Reshaping a nanobody against bacterial thioredoxin

The starting design is a 124-residue nanobody that sits against bacterial thioredoxin, a small redox protein, mainly through its CDR2 and CDR3 loops. Residues are numbered sequentially along each chain, not by an antibody scheme.

Target: MIQELDTNGFDQLDKSGSMMVEFYSKVCGPCKMLAFVLRDIDKAKPDFPIYTIDFDENKELKERLGVKGFPIMLFLKDGEEVNRITGLQQKPAIVKAIDEIL

Starting nanobody: QVQLVESGGGLVQAGDSLRLACAASGITSSIYIMGWFRQAPGKEREYIARIDTRNGNAYYADSVKGRYTISRDNAKNTAYLQMNSLKPEDTANYYCAASKRGLLLRKPESYDYWGQGTQVTVSS

Folding the sequences together gives this model.
Amino acid sequence: MIQELDTNGFDQLDKSGSMMVEFYSKVCGPCKMLAFVLRDIDKAKPDFPIYTIDFDENKELKERLGVKGFPIMLFLKDGEEVNRITGLQQKPAIVKAIDEIL
Amino acid sequence: QVQLVESGGGLVQAGDSLRLACAASGITSSIYIMGWFRQAPGKEREYIARIDTRNGNAYYADSVKGRYTISRDNAKNTAYLQMNSLKPEDTANYYCAASKRGLLLRKPESYDYWGQGTQVTVSS
Repeated sequence: MIQELDTNGFDQLDKSGSMMVEFYSKVCGPCKMLAFVLRDIDKAKPDFPIYTIDFDENKELKERLGVKGFPIMLFLKDGEEVNRITGLQQKPAIVKAIDEIL
Repeated sequence: QVQLVESGGGLVQAGDSLRLACAASGITSSIYIMGWFRQAPGKEREYIARIDTRNGNAYYADSVKGRYTISRDNAKNTAYLQMNSLKPEDTANYYCAASKRGLLLRKPESYDYWGQGTQVTVSS
């Protein structure tokens, strides 16, 4: 499942289990390429939640989470960040990071 | 800033229940997580439980799952830890903690504010 959130959506989210939170910008070529890769991963892993957050529209949240650029993927387990990947990455590296937090 | 004050510790027998309270005061609107840790002599602080102040969801360490319940009274800015079926190995100093951040919540480093602790001693 891929779903966009804002700050309130993130704060209200039940963070039980394993998930990814990805920050992006609308005017970002690498973000558009990563979005394609994430959609492909979601087809193979439909039960793994992927949440996307607009970096430019969620300033308080990105500061609170220490997010300084885009694209970036945060990997969470039970609300705890256990890994992050900065920048565009290929599917095998992202799938490896997902499998490590399942 | 935020000040945390724990209460409810004491001496109990194995199998008993005990309820700890952690009252928060100061600029409490900045707190996203309230949690409990414990520390036995000679050991590192152990994560026990935490509660999300925005959605009320609770998360637990495996060592206490099913025996402990964390809850929060939003109006009083107070978190509670209900401890049931207490065992001698639960003997520790119990610390309340609060975080302004929403992540890295099992580690003590993720918490910005700490109480002074309240002792729980469980005799056999």

In CDR2, the binder's R54, N55, N57 and Y59 follow the target's D11 to K15, while R50 hydrogen-bonds to the backbone of target D78. In CDR3, L103 rests against target L65, L76 and E81, L104 also meets E81, and R106 forms a salt bridge with target E80. From CDR1, Y32 lies against target D11 and R64.

All structures and binding effects here are predictions from modelled interfaces, not measurements. Each variant is built on and compared with the best design so far, the reference.

Following R54K/N55Y, the binder is predicted to bind more weakly. In the reference, R54 lies against target D11, and N55 touches target Q12 and hydrogen-bonds to the backbone of L13. Lysine keeps the charge with a smaller head group, while tyrosine swaps a compact amide for a large ring. The variant finds no reliable placement, and either replacement could be responsible. Both are dropped.

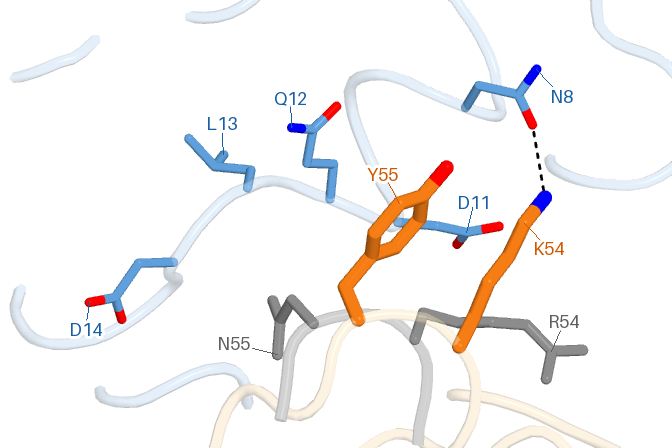
R54K/N55Y near target D11, Q12 and L13, with old side chains in gray, new ones in orange and target residues in blue. In every panel, a dashed line is a polar contact in that particular model; only those that persist from model to model count as bonds in the text.

L105G improves predicted binding. The leucine only grazes target G79 and E80, and glycine just brushes E80. Elsewhere, binder Y59 loses its contacts with target K15, and binder L104 leaves target E81, so the contacts do not explain the gain. Glycine may let CDR3 adopt a backbone shape that is harder to reach with a side chain. This variant becomes the reference.

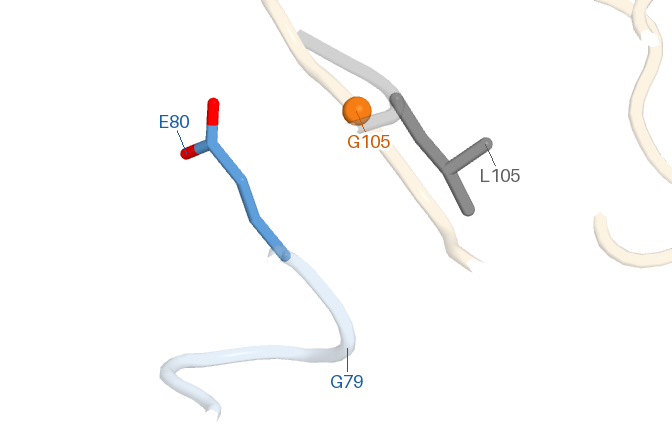
L105G beside target G79 and E80.

D52K appears, in the model, to impair binding severely. The aspartate sits at the edge of contact with target D11 and K15, and with lysine the complex has no dependable pose. A positive charge might suit D11, but it would also lie close to K15, and that repulsion is a plausible cause. The reference keeps D52.

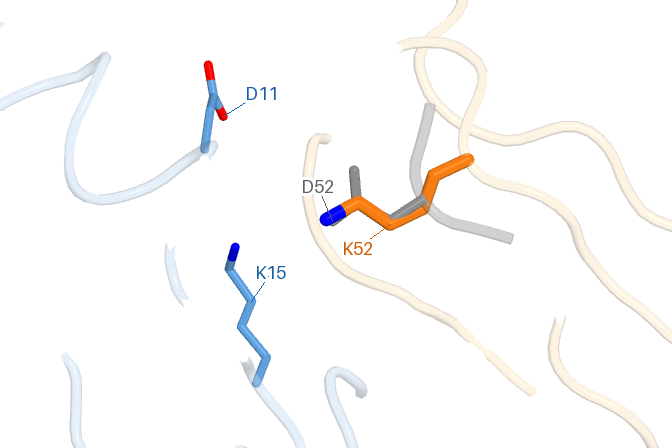
D52K with target D11 and K15.

For the R106E variant, predicted affinity falls sharply. Arginine rests against target E80, forming both a salt bridge and a backbone hydrogen bond with it. Glutamate would turn that attraction into a meeting of two negative charges, which probably explains why the model cannot settle on a bound arrangement. R106 stays.

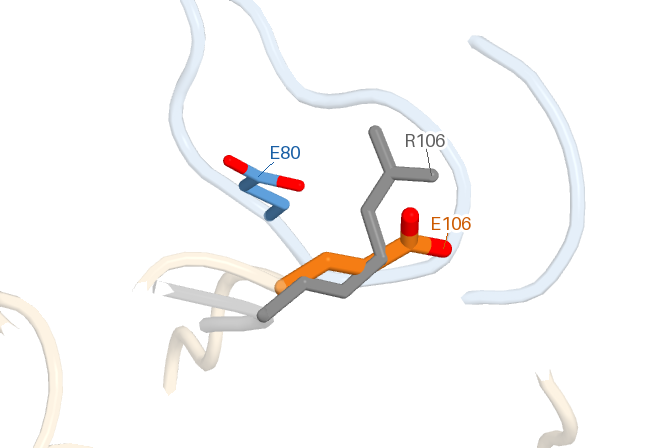
R106E next to target E80.

The binder is next altered by Y59E, and its predicted grip loosens greatly. The tyrosine lies across target S16 and D78. Glutamate removes the broad ring and could bring a negative charge close to D78, either of which may be costly. No trustworthy pose emerges, and the replacement is discarded.

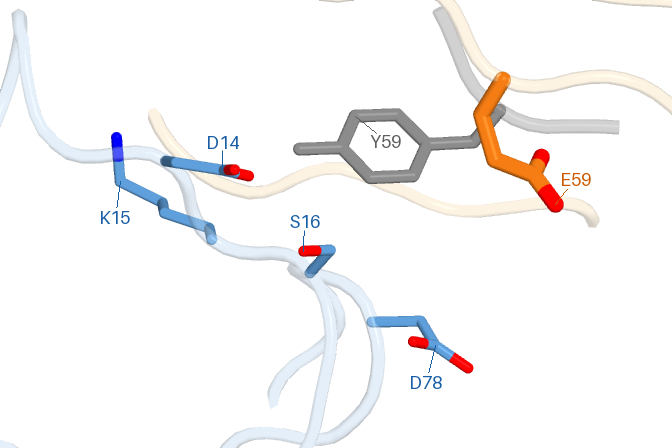
Y59E among target D14, K15, S16 and D78.

With Y32D, the binder is expected to bind far more weakly. The tyrosine leans on target R64, so an acid might look like a natural partner, yet the variant cannot be placed with any certainty. Aspartate is much shorter, offers little surface to the arginine, and may be repelled by target D11 and E60 nearby. The tyrosine is retained.

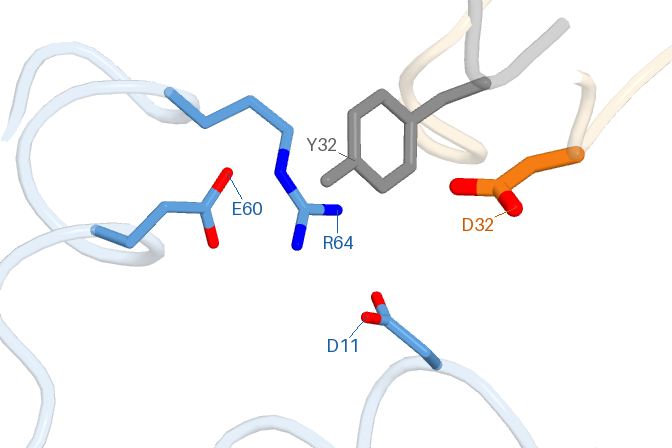
Y32D with target D11, E60 and R64.

G102L greatly weakens predicted binding. The glycine lies just within reach of target F10, K15, R64 and L65. Leucine would seem to suit the two hydrophobic residues among them, but the model yields no convincing complex. There may be no room for a side chain, or the loop may depend on glycine's backbone freedom. G102 remains.

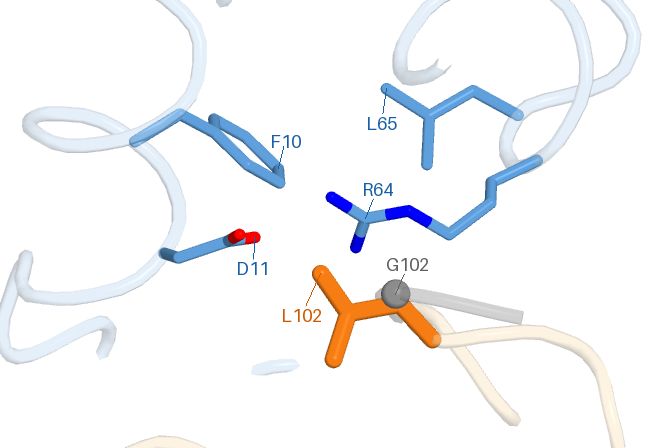
G102L facing target F10, D11, R64 and L65.

D52E/L104P appears to improve binding in the model. Where D52 hardly reaches target K15, glutamate, one carbon longer, forms a salt bridge with it. P104 has no consistent target contact, giving up the leucine's contact and backbone hydrogen bond with target G79, though proline may stiffen the loop.

Around them, binder N55 gains a hydrogen bond to the backbone of target D11, and binder Y59 recovers its contacts with K15. Binder N57 loses its hydrogen bond to target D14, and R106 draws back from target E80. The new salt bridge is an appealing explanation, but neither replacement is tested alone. Both enter the reference.

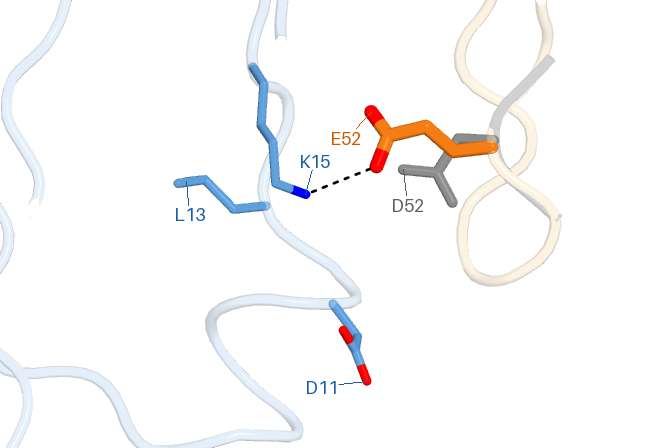
D52E with target D11, L13 and K15.

For L103V, predicted affinity stays about level. Leucine nestles against target F10, K15, L65 and L76. The smaller valine keeps the three hydrophobic partners, loses K15, and picks up target E81, including a hydrogen bond between the two backbones. This patch seems to accept either aliphatic side chain. With no clear gain, the reference keeps leucine.

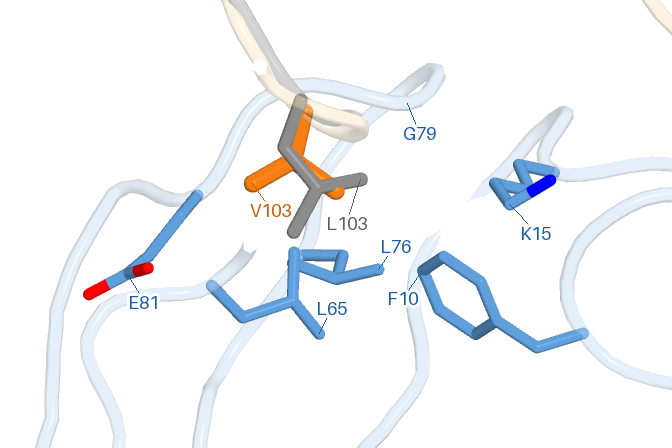
L103V against target F10, K15, L65, L76 and E81.

The binder is then altered by G105I, which loosens its modelled grip considerably. Isoleucine, like glycine, only skims target E80. Binder R106 gains contact with E80, while binder L103 loses target K15. These small shifts hardly account for so large a drop. A side chain branched next to the backbone may restrict CDR3, which would fit the earlier gain from removing leucine. Glycine stays.

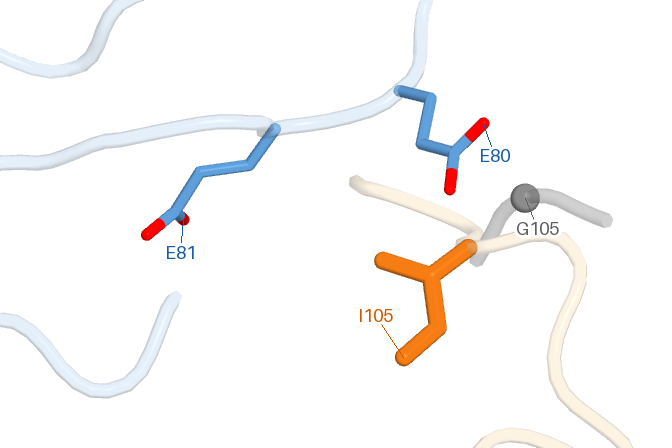
G105I beside target E80 and E81.

Following L103Y, the binder is predicted to hold the target more weakly. Tyrosine keeps target F10 and L65 and adds hydrogen bonds to R64 and the backbone of E81, but loses K15 and L76. Binder R54 also gains salt bridges with target D11 and E60, and binder E52 moves closer against K15. The extra polar contacts do not carry the variant, which is rejected. Both leucine and valine reach L76, suggesting that a snug hydrophobic fit matters more here.

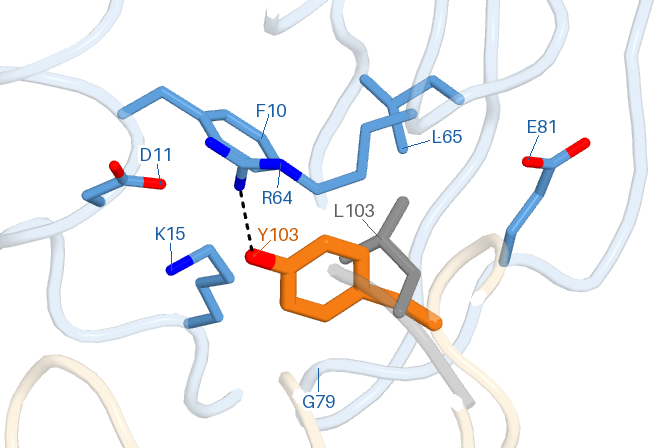
L103Y among target F10, R64, L65 and E81.

E52Y/G105T weakens predicted binding by a wide margin. Position 52 trades its salt bridge with target K15 for contact with D11 and hydrogen bonds to D11 and R64. T105 rests against target E80, which glycine only brushes, and binder N55 gains a hydrogen bond to the backbone of target Q12. Losing the charge pair could hurt, as could threonine, which branches like isoleucine. The two effects cannot be separated, and neither replacement is kept.

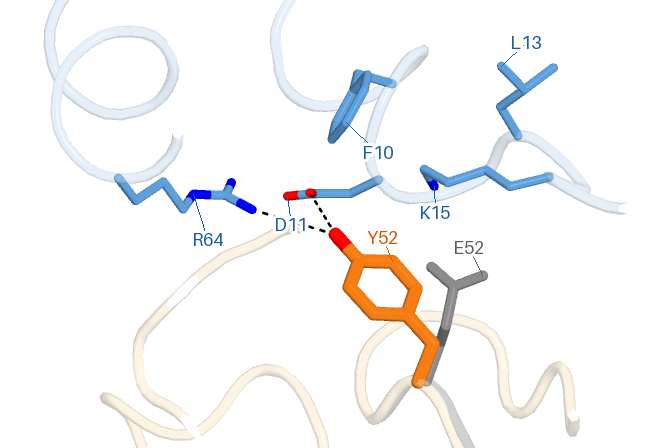
E52Y with target D11, K15 and R64.

Y59L appears to impair modelled binding badly. In this reference, the tyrosine touches target K15 and D78 and hydrogen-bonds to the backbone of K15. Leucine keeps only the D78 contact. Since it adds no charge and still fares poorly, as glutamate does, the position probably needs tyrosine's reach, flat ring or hydroxyl. Y59 is kept.

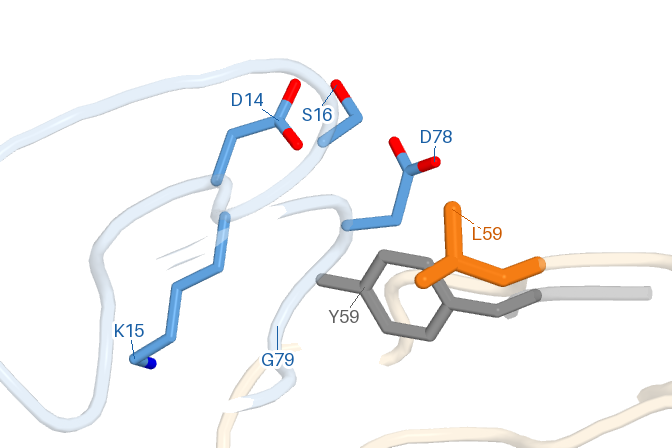
Y59L near target K15, S16 and D78.

For the R106N variant, computed affinity falls. Arginine makes only marginal contact with target E80 in this reference, as does asparagine, and binder L103 gains contact with target G79. The contacts say little about the loss, but a long, positive side chain may attract E80 even without a steady salt bridge. That would fit a neutral residue costing less than the earlier glutamate. Arginine remains.

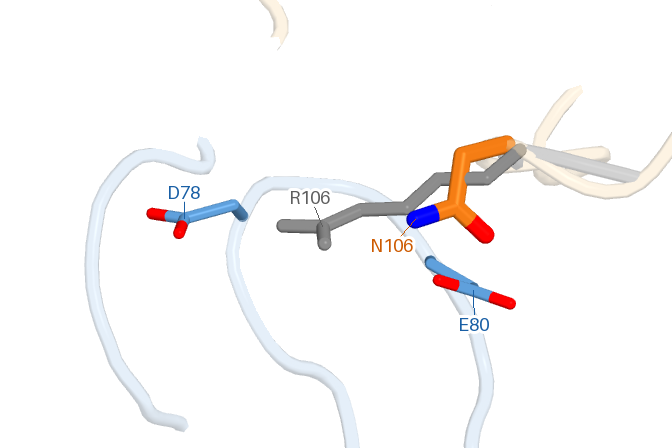
R106N with target D78 and E80.

The binder is altered by N57Y, and its predicted grip tightens. Asparagine lies against target D14, having lost its original hydrogen bond there. Tyrosine keeps that contact and extends to target L13. The ring probably helps by covering more of this target loop. The variant becomes the reference.

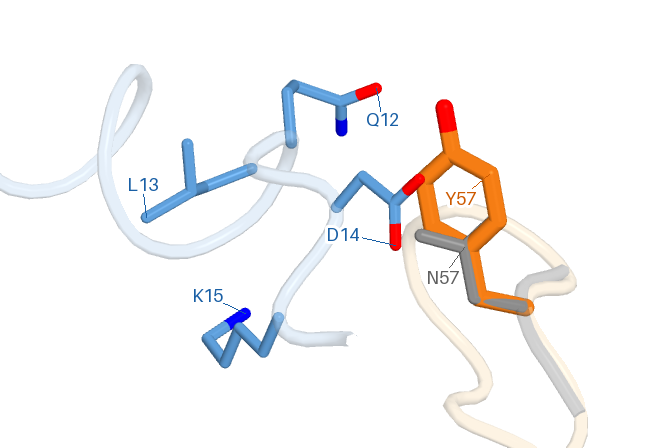
N57Y along target Q12, L13, D14 and K15.

Following Y57N/G105M, the binder is predicted to bind much more weakly. The restored asparagine makes only glancing contact with target Q12 to K15, in place of the ring's firmer hold on L13 and D14. Methionine, like glycine, scarcely meets target E80. Binder R106 gains contact with E80, and binder Y59 loses target S16. Undoing N57Y should cost something, and methionine may add to the loss, consistent with the other side chains at 105. Both replacements are dropped.

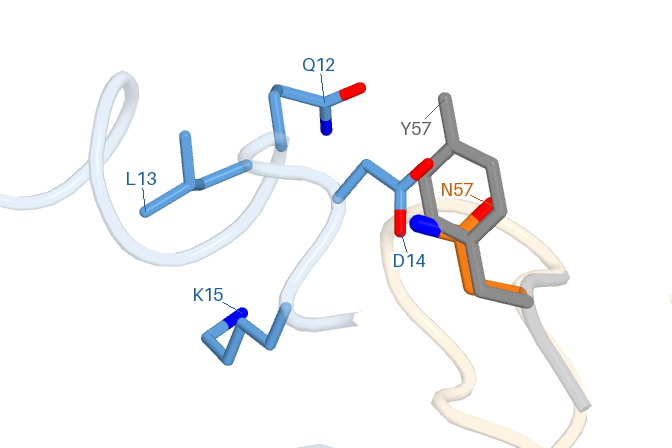
Y57N along target Q12, L13, D14 and K15.

The best design overall carries D52E/N57Y/L104P/L105G. It is predicted to bind far better than the starting nanobody, and its interface is modelled with confidence.

Final nanobody: QVQLVESGGGLVQAGDSLRLACAASGITSSIYIMGWFRQAPGKEREYIARIETRNGYAYYADSVKGRYTISRDNAKNTAYLQMNSLKPEDTANYYCAASKRGLPGRKPESYDYWGQGTQVTVSS

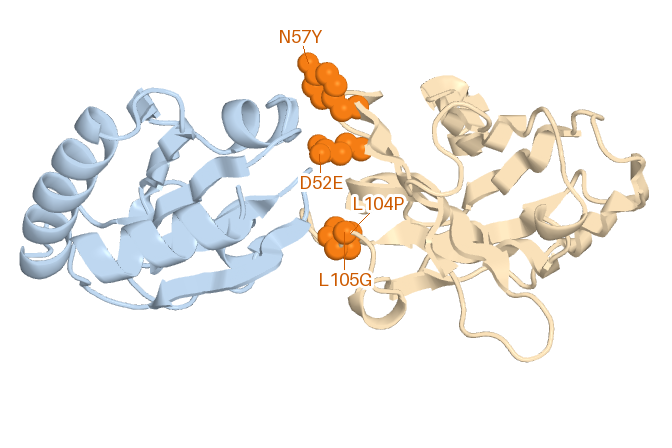
The final complex, with the target in pale blue, the binder in pale orange and the side chains that differ from the start as orange spheres.

Along the target's D11 to S16 stretch, the predictions favor a mix of charge pairing, backbone hydrogen bonds and aromatic cover. Binder E52 pairs with target K15, Y57 covers L13 and D14, and Y59 spans K15, S16 and D78 while hydrogen-bonding to the K15 backbone. Binder R54 and N55 hold target D11 to L13, and R50 bonds to the backbone of D78, though none of these three is tested alone.

Elsewhere, the predictions favor leucine or valine at binder position 103 for the hydrophobic patch of target F10, L65 and L76. They prefer arginine at 106, which forms a salt bridge with target E80 in the final model, and tyrosine at 32, which rests on target R64 and hydrogen-bonds to E60. Glycine is preferred at 102 and 105, apparently for room or loop shape, and proline is accommodated at 104.

The modelled outcomes argue against lysine at 52, acids at 32, 59 or 106, leucine at 59, tyrosine at 103, and bulky side chains in place of either glycine. On this target, the predictions favor matched charges and well-fitted side chains over simply adding contacts.